# What does this sensory transduction regulator ask of a binder?

What is the most striking thing a binder meets on this surface? It is an arginine on a strand, a positive charge set among oily side chains. The target is a bacterial sensory transduction regulator from Phascolarctobacterium, and the sequence shown may be one domain of it.

Target sequence: MMNKKAEVYQKFLEENKINWSDVFEVPKADEVPEESFMHPVVFRSAIGIQGQNLPTMLVIDDSIYVMLQVRVGAGLVKEANKAAVLEHLNALNENYKVFKYYADEAGNIIIESCIPSTDDQFVPQMIHAVIDVIVDHLNSEYPKLMKAVWAE

The binder is a minibinder of 86 residues, built from three helices.

Starting sequence: GDDDDDEGEAILEYYAMIARMRIPEPVGDDEARRSQLRNALDRFRQGLKFVEKNADDDDDEEEAEKLIERLEKKIERVEALLEALD

The two are predicted to dock like this:
Amino acid sequence: MMNKKAEVYQKFLEENKINWSDVFEVPKADEVPEESFMHPVVFRSAIGIQGQNLPTMLVIDDSIYVMLQVRVGAGLVKEANKAAVLEHLNALNENYKVFKYYADEAGNIIIESCIPSTDDQFVPQMIHAVIDVIVDHLNSEYPKLMKAVWAE
Amino acid sequence: GDDDDDEGEAILEYYAMIARMRIPEPVGDDEARRSQLRNALDRFRQGLKFVEKNADDDDDEEEAEKLIERLEKKIERVEALLEALD
């Protein structure tokens, strides 16, 4: 069963002819009490940046946090480039307000945004405003980031 | 199958995101704070069980092990916070 924000979001998607590749409801495990279950819905697709398809995930649940992730590159951060890449990511983080970069334990480079929203204050358009900012950012900065990743 | 693998993968990605989230400082009286920590604990435990049941072959084994370790640390941390409220 889809949470209230996800239902509103799917109606918004239909009205605006926006498609995600996949939508999955995370099931409740039997041992989880019904009152603590957040009814998470996962939307998955990809954004096209500089000829690459960057996996993108949006999670909407009963919490006040709508979470958006873009995997900018898999396994790009290695011991040899870690200091330079993290410095570059930090500089990007200083310049942008609605998302953050981080490197995970597998060396993936991730953009993440948290969009706070209660059920009563949920504005689906805000999700896409954030996506547009990320797309605009990546179209201008993705090549520079890759140069930092591959610098000798 | 293909479609079933996609759903399992999506749910694993969701729990990977959950495992990286900070445990927020609970607010309110002791009862409200305990309830919030219990909800976080339930979510981490659900994620741990899912990852342990659905972690796949050798190609994913190292990532699954790291995710399991992160979830276990979060569980231990929430349990300690709950004990501190007693």

That arginine is Arg44. Around it on the target's strands lie Phe24, Val42, Met57 and Val59, with Asp22 close by. Loops and strand ends add more acids: Glu31, Asp61, Glu105 and Glu112. In the starting model, the binder's helix 1 crosses the strands, while helices 2 and 3 mostly meet the loops.

How far can these answers be trusted? Every structure and every outcome here is computed, not measured in a laboratory. Each round tests mutations on the parent sequence, meaning the best design so far, and a mutation is carried forward only if the prediction improves.

## 1. What does N39I change on helix 2?

Asn39 of the binder rests against the target's Ser36. With isoleucine there, the modelled interaction gets stronger, so N39I joins the parent sequence. Ile39 still touches Ser36, and the binder's Gln46 gains a hydrogen bond to the backbone of Ala29. These small shifts don't fully explain the gain; a larger oily side chain may simply suit this spot better than a polar one.

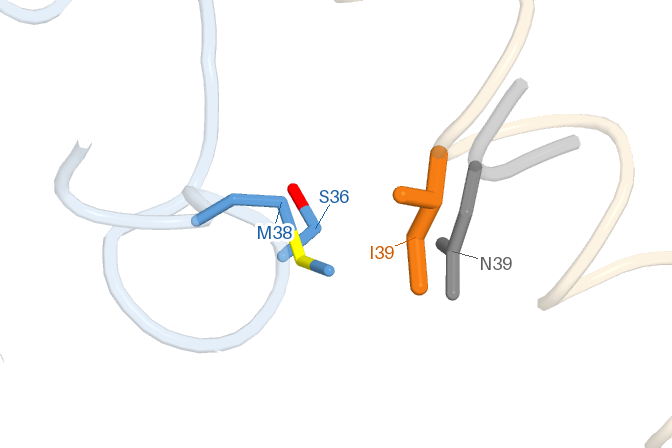
N39I in close-up, with the old side chain gray, the new one orange and the target's Ser36 and Met38 blue. Each close-up shows one of several predicted models, with close polar atoms joined by dashes; only those that persist from model to model count as bonds in the text.

## 2. Can helix 1 trade a charge for an oily chain with E7M?

Glu7 packs against the target's Phe24, not far from Asp22. The mutation makes next to no difference to the prediction, and the parent sequence stays as it is. Met7 keeps the contact with Phe24, while the binder's Met17 loses its contact with Met57. One likely reading is that an oily chain serves Phe24 about as well as the glutamate did, but adds nothing new.

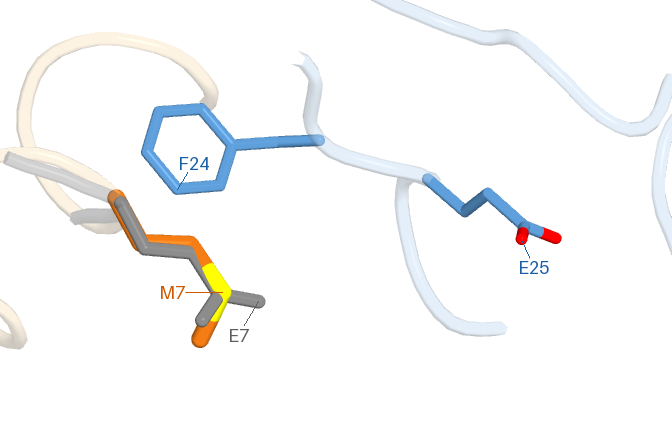
E7M in close-up, beside the target's Phe24 and Glu25.

## 3. What if M17Y and R20I arrive together?

Both positions are on helix 1. Met17 packs on the target's Met57, Val59 and Met67, and Arg20 packs on Tyr102 and hydrogen-bonds to it. The pair is expected to hurt badly, and neither mutation is kept. The new contacts can't be modelled reliably, so they offer no explanation, and this round alone can't say which mutation does the damage.

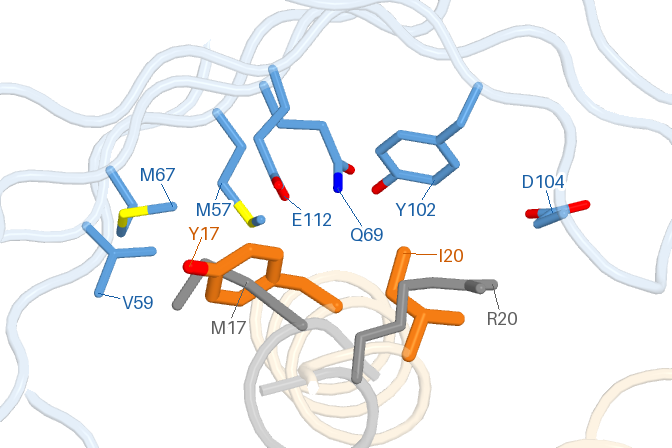
M17Y and R20I in close-up, with the target's Met57, Val59, Met67, Gln69, Tyr102, Asp104 and Glu112.

## 4. Is there room for A10M in the middle of helix 1?

Ala10 is small and sits against the target's Phe24 and Arg44. Replacing it with methionine makes the modelled interaction much weaker, and the parent sequence stands. Met10 actually touches more, reaching Asp22 and Val42 as well. Yet the binder's Asp6 loses its backbone hydrogen bond to Arg44, and Ile11 moves from Val26 to Phe24. The likely problem is size: the longer chain seems to disturb its neighbours.

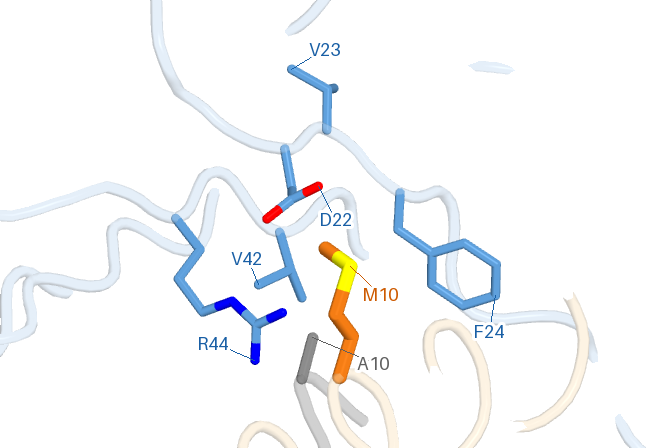
A10M in close-up, among the target's Asp22, Val23, Phe24, Val42 and Arg44.

## 5. What does R20I do by itself?

Arg20 again starts out packed on the target's Tyr102 and hydrogen-bonded to it. Alone, the mutation is expected to hurt severely, so arginine stays. This makes R20I enough to account for a large loss in round 3, though M17Y may have added to it. The new pose is too uncertain to read, but isoleucine can neither form that hydrogen bond nor offer a positive charge to the acids nearby.

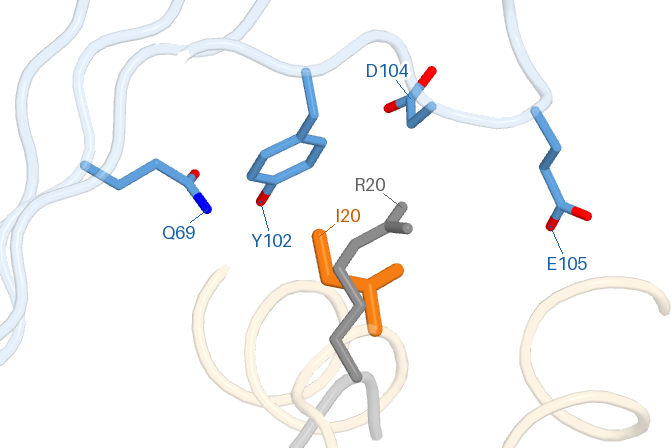
R20I in close-up, near the target's Gln69, Tyr102, Asp104 and Glu105.

## 6. Do A10G and R43F work as a pair?

Ala10 touches the target's Phe24 and Arg44. On helix 2, Arg43 packs on Met38 and forms a salt bridge with Asp61. Together the mutations leave the predicted binding far weaker, and both are dropped. Neither new residue has a dependable modelled contact. Glycine has no side chain to fill the space and tends to loosen a helix, while phenylalanine gives up the charge, so either could be to blame.

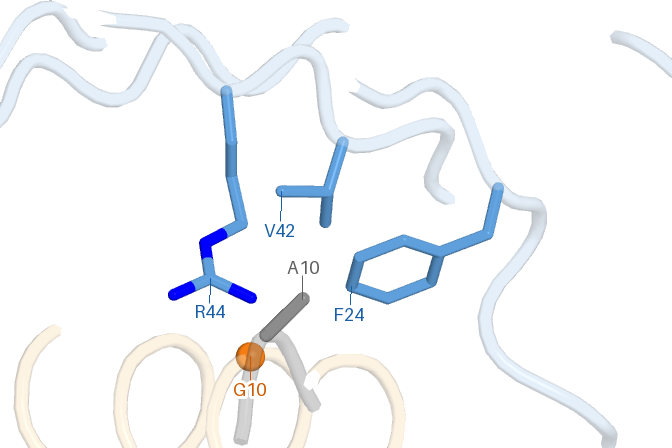
A10G in close-up, facing the target's Phe24, Val42 and Arg44.

## 7. Would a large aromatic ring, A10Y, do better at the same spot?

The alanine being replaced still lies against the target's Phe24 and Arg44. With tyrosine, the modelled interaction becomes much weaker, and the parent sequence is unchanged. Tyr10 gains a hydrogen bond to Asp22 and packs on Asp22, Phe24 and Arg44. Meanwhile the binder's Glu9 loses its salt bridge with Arg44, and Asp6 its backbone hydrogen bond there. As with methionine, bulk is the probable cause.

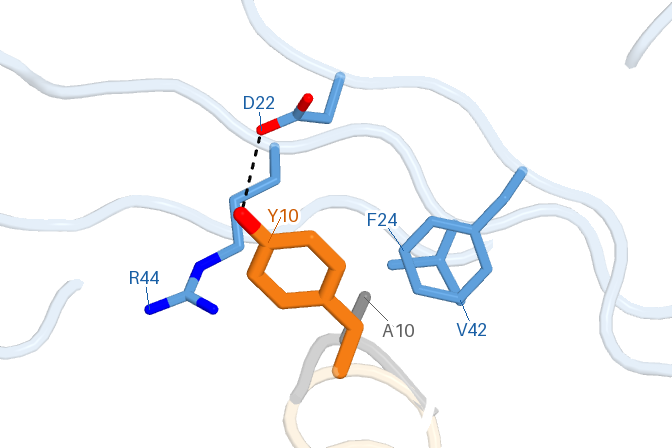
A10Y in close-up, with the target's Asp22, Phe24, Val42 and Arg44.

## 8. How does helix 2 take R43F with Q46N?

Arg43 packs on the target's Met38 and pairs with Asp61. Gln46 packs on Ala29 and Val32 and hydrogen-bonds to the backbone of Ala29. This time the prediction hardly moves, and the parent sequence is kept. Phe43 finds no lasting contact, but Asn46 bonds to the backbones of Pro27 and Ala29 and packs on Lys28, Val32 and Phe37. Perhaps the polar contacts at 46 offset the charge lost at 43; the pair can't settle it.

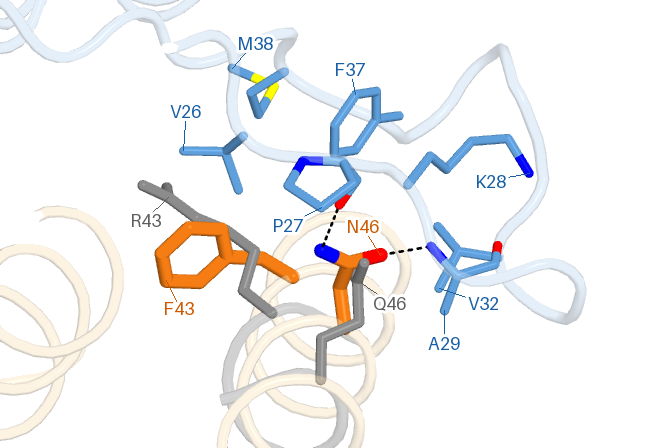
Q46N and R43F in close-up, near the target's Val26, Pro27, Lys28, Ala29, Val32, Phe37 and Met38.

## 9. What happens to the oily patch with Y14S and R43V?

Tyr14, on helix 1, packs on the target's Val26, Pro40, Val42 and Val59, and Arg43 holds Met38 and Asp61. The two mutations are expected to hurt a great deal, and neither goes forward. No trustworthy contacts emerge for the new residues. Serine is too small and polar to replace a tyrosine against so many oily chains, which may be the main loss, but R43V is not ruled out.

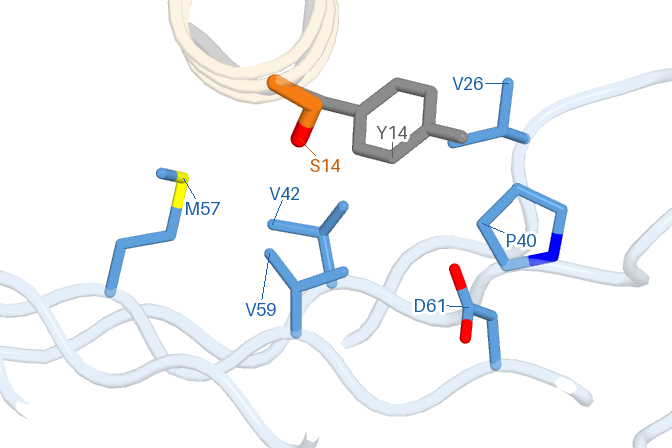
Y14S laid onto the earlier design's pose, with the target's Val26, Pro40, Val42, Met57, Val59 and Asp61.

## 10. What if position 7 reverses its charge, with E7R?

Glu7 packs on the target's Phe24, with the acid Asp22 nearby. The mutation is expected to help, and E7R enters the parent sequence. Arg7 keeps Phe24 and adds a salt bridge with Asp22. The binder's Glu9 and Glu13 lose their salt bridges with Arg44, though Glu13 now bonds to Gln69. Opposite charges attract, so the new pairing with Asp22 is the likely benefit, one that methionine could not supply.

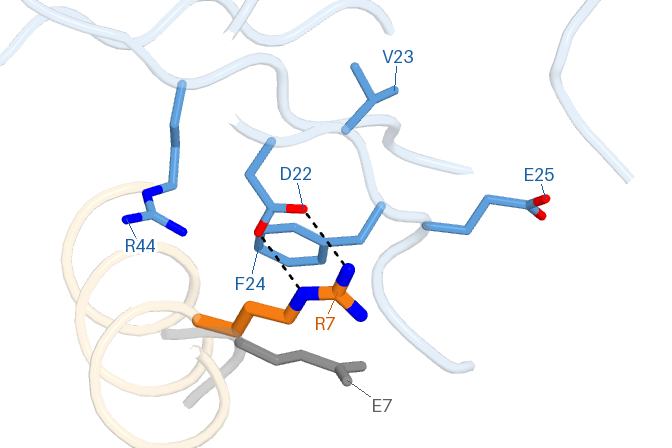
E7R in close-up, beside the target's Asp22, Val23, Phe24, Glu25 and Arg44.

## 11. Does the new parent sequence accept A10M and R43M?

Ala10 still packs on the target's Phe24 and Arg44, and Arg43 on Met38 while pairing with Asp61. The modelled interaction gets weaker, plainly but less drastically than with A10M in round 4, and both mutations are left out. Met10 reaches Phe24, Val42, Arg44 and Met57. Met43 keeps Met38 but not the salt bridge, and the binder's Tyr14 loses its hydrogen bond to Asp61. Crowding at 10 and lost charge at 43 could each contribute.

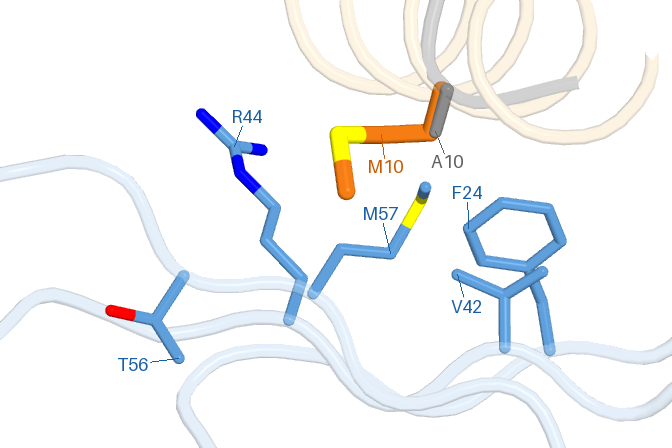
A10M in close-up, with the target's Phe24, Val42, Arg44, Thr56 and Met57.

## 12. Can helix 1 give up two charges through E13Q and R20M?

Glu13 packs on the target's Met57 and Gln69, hydrogen-bonds to Gln69 and pairs with Arg71, though it also lies near the like-charged Glu112. Arg20 packs on Tyr102, hydrogen-bonds to it and pairs with Glu112. Losing both charges is expected to hurt badly, so the parent sequence holds. Gln13 keeps only Met57 and Arg71, and Met20 settles on nothing. The missing salt bridges probably matter; R20I alone already failed, but the share due to E13Q is unknown.

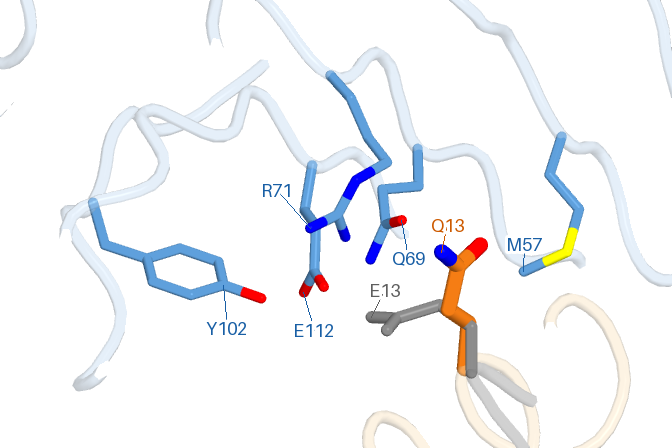
E13Q in close-up, near the target's Met57, Gln69, Arg71, Tyr102 and Glu112.

## 13. Does D3L matter near the start of the chain?

Asp3 has no steady contact with the target. The prediction stays about level, and the aspartate is retained. Leu3 makes no steady contact either, which fits the flat result.

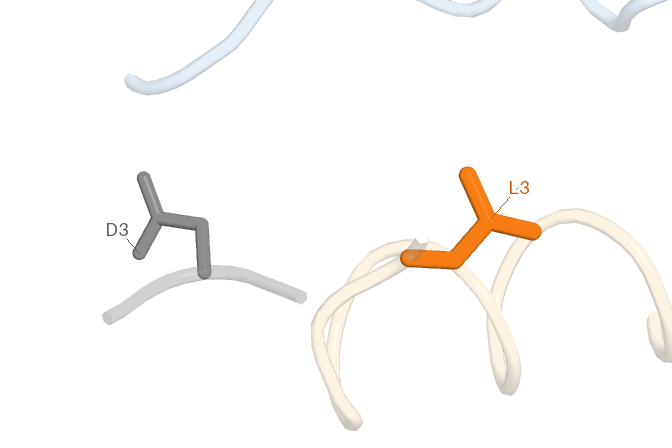
D3L, with the old binder laid onto the new pose and no target residue close enough to draw.

## 14. And S35H, on helix 2?

Ser35 also has no steady contact with the target. Histidine leaves the modelled interaction essentially unchanged, and the parent sequence remains. His35 touches nothing consistently, so position 35 seems to lie outside the interface.

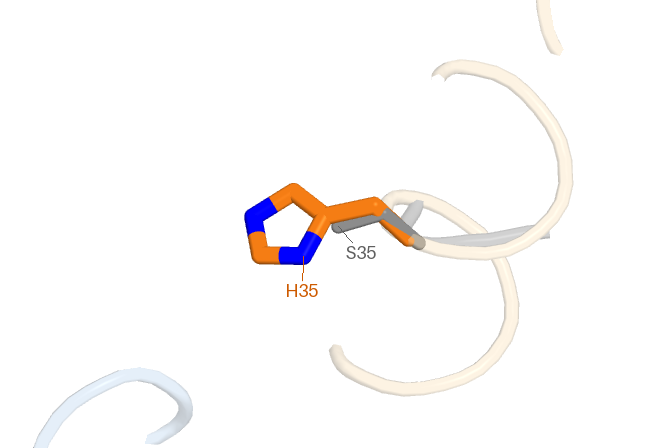
S35H in close-up, with no target residue near enough to draw.

## 15. What do I39L and K66Y do together?

Ile39 packs on the target's Ser36, and Lys66, on helix 3, packs on Glu105. The pair makes the modelled interaction far weaker, and both are rejected. Leu39 has only slight contact with Glu35 and Ser36. Tyr66 still packs on Glu105 and adds a hydrogen bond, but no longer brings a positive charge to that acid. That may cost something, yet the two mutations can't be separated.

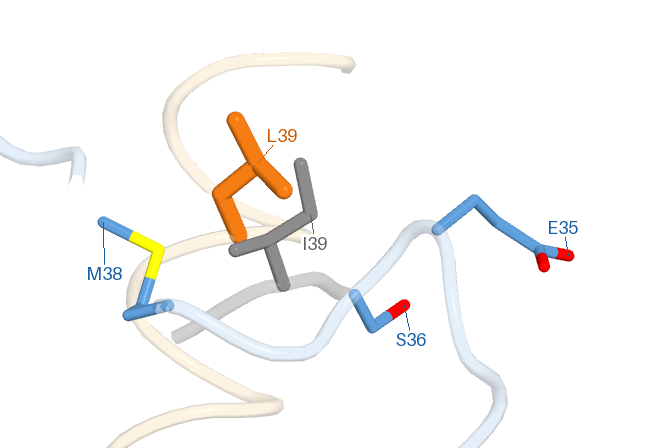
I39L in close-up, with the target's Glu35, Ser36 and Met38.

## 16. Can A10M fill in for a tyrosine removed by Y14G?

Ala10 packs on the target's Phe24 and Arg44, while Tyr14 packs on Pro40 and Val59 and hydrogen-bonds to Asp61. The double mutation is expected to hurt severely, and the parent sequence carries on. The model gives no reliable contacts for either new residue. Glycine removes the whole tyrosine side chain, a likely loss, but A10M was harmful by itself too.

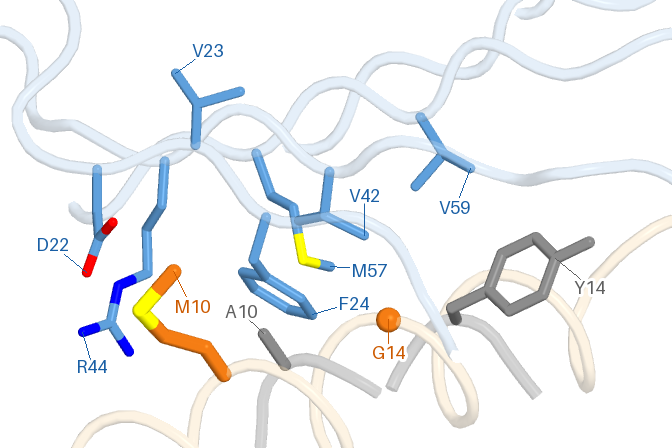
A10M and Y14G in close-up, with the target's Asp22, Val23, Phe24, Val42, Arg44, Met57 and Val59.

## 17. How does Q46E with K49N rearrange helix 2?

Gln46 packs on the target's Ala29, Val32 and Phe37, and Lys49 packs on Glu31 and pairs with it. Together the mutations are expected to help, and both join the parent sequence. Glu46 keeps Val32 and Phe37, Asn49 hydrogen-bonds to Glu31, and the binder's Lys53 takes over the salt bridge with Glu31. Having two partners for that acid may be the advantage, though neither mutation can claim the credit alone.

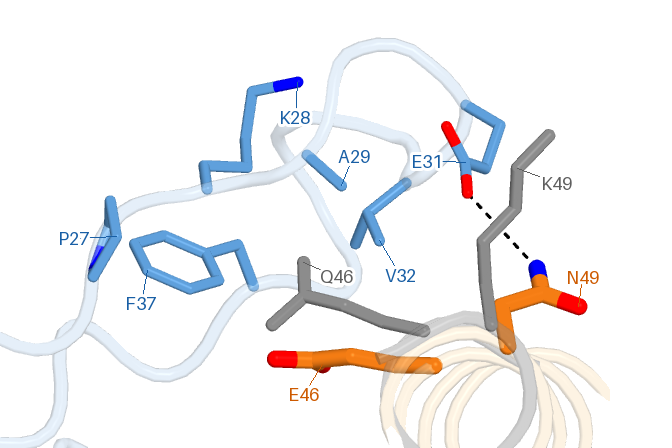
Q46E and K49N in close-up, near the target's Pro27, Lys28, Ala29, Glu31, Val32 and Phe37.

## 18. Would an oily chain, E46L, suit position 46?

Glu46 packs on the target's Val32 and Phe37. Leucine makes the modelled interaction much weaker, so the glutamate stays. Leu46 keeps Val32 but loses Phe37. One lost contact hardly accounts for so large a drop; the position may favor a polar side chain despite its oily neighbours.

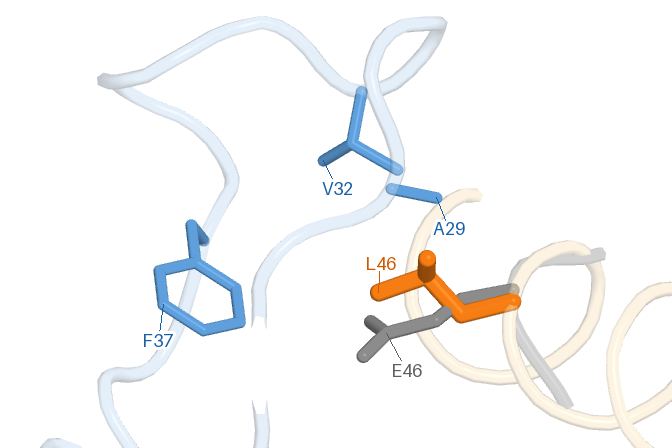
E46L in close-up, beside the target's Ala29, Val32 and Phe37.

## 19. What follows from M17H and K53Y?

Met17 packs on the target's Met67, and Lys53 pairs with Glu31. The combination is expected to hurt badly, and neither is adopted. His17 keeps Met67 and hydrogen-bonds to Glu112, but Tyr53 has no steady contact. The binder's Tyr14 and Ile18 also lose Met67, and Ala10 loses Phe24. The vanished charge pair with Glu31 is one plausible cost, but the blame can't be divided.

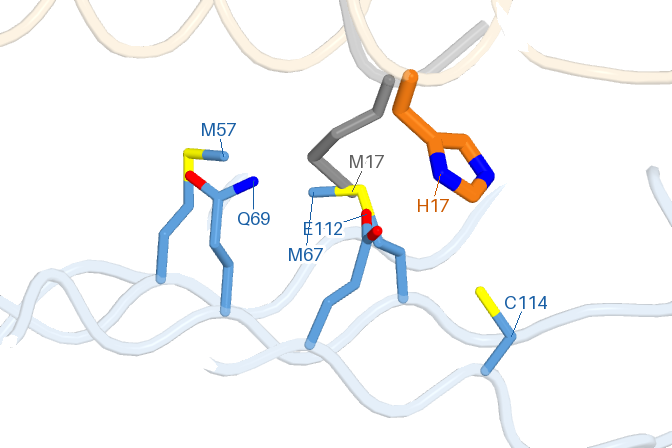
M17H in close-up, with the target's Met57, Met67, Gln69, Glu112 and Cys114.

## Which design comes out best?

The best design is the parent sequence from round 17, carrying N39I, E7R, Q46E and K49N. Its predicted interaction is far stronger than that of the starting design.

Final sequence: GDDDDDRGEAILEYYAMIARMRIPEPVGDDEARRSQLRIALDRFREGLNFVEKNADDDDDEEEAEKLIERLEKKIERVEALLEALD

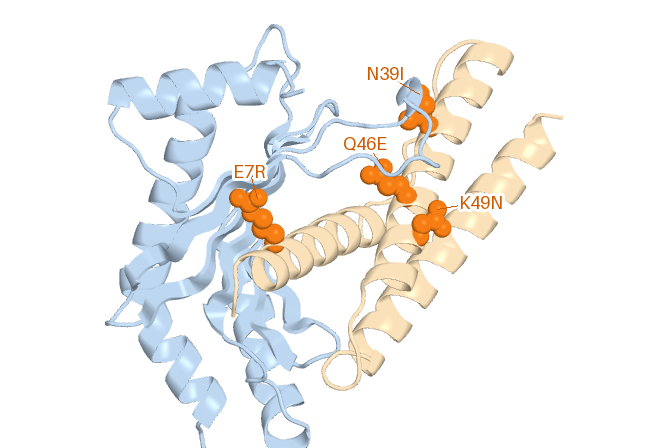
The whole final complex, target pale blue and binder pale orange, with side chains that differ from the start as orange spheres.

## What does this target want from a binder?

Which positions carry the interface? The predictions favor helix 1 above all. Position 10 wants alanine: methionine fails alone, tyrosine fails alone, and glycine fails in a pair. Position 20 wants arginine beside Tyr102 and the nearby acids, since isoleucine alone is very costly. Position 7 does best with a positive charge facing Asp22.

What about the oily strands? Tyr14 and Met17 appear to suit them, but their replacements were tested only in pairs, so that advice is tentative. The same caution covers Glu13, which pairs with Arg71.

And the loops? On helix 2, isoleucine at 39 improves on asparagine, and position 46 favors a polar chain over leucine. Asn49 and Lys53 both engage Glu31 in the best design. Arg43 pairs with Asp61, yet its importance is unsettled. On helix 3, Lys66 and Arg70 sit well beside Glu105, though Arg70 was never varied.

What should be avoided? The predictions speak against bulk at position 10, against losing the arginine at 20, and against an oily chain at 46. Positions 3 and 35 look free to change, with little to gain there.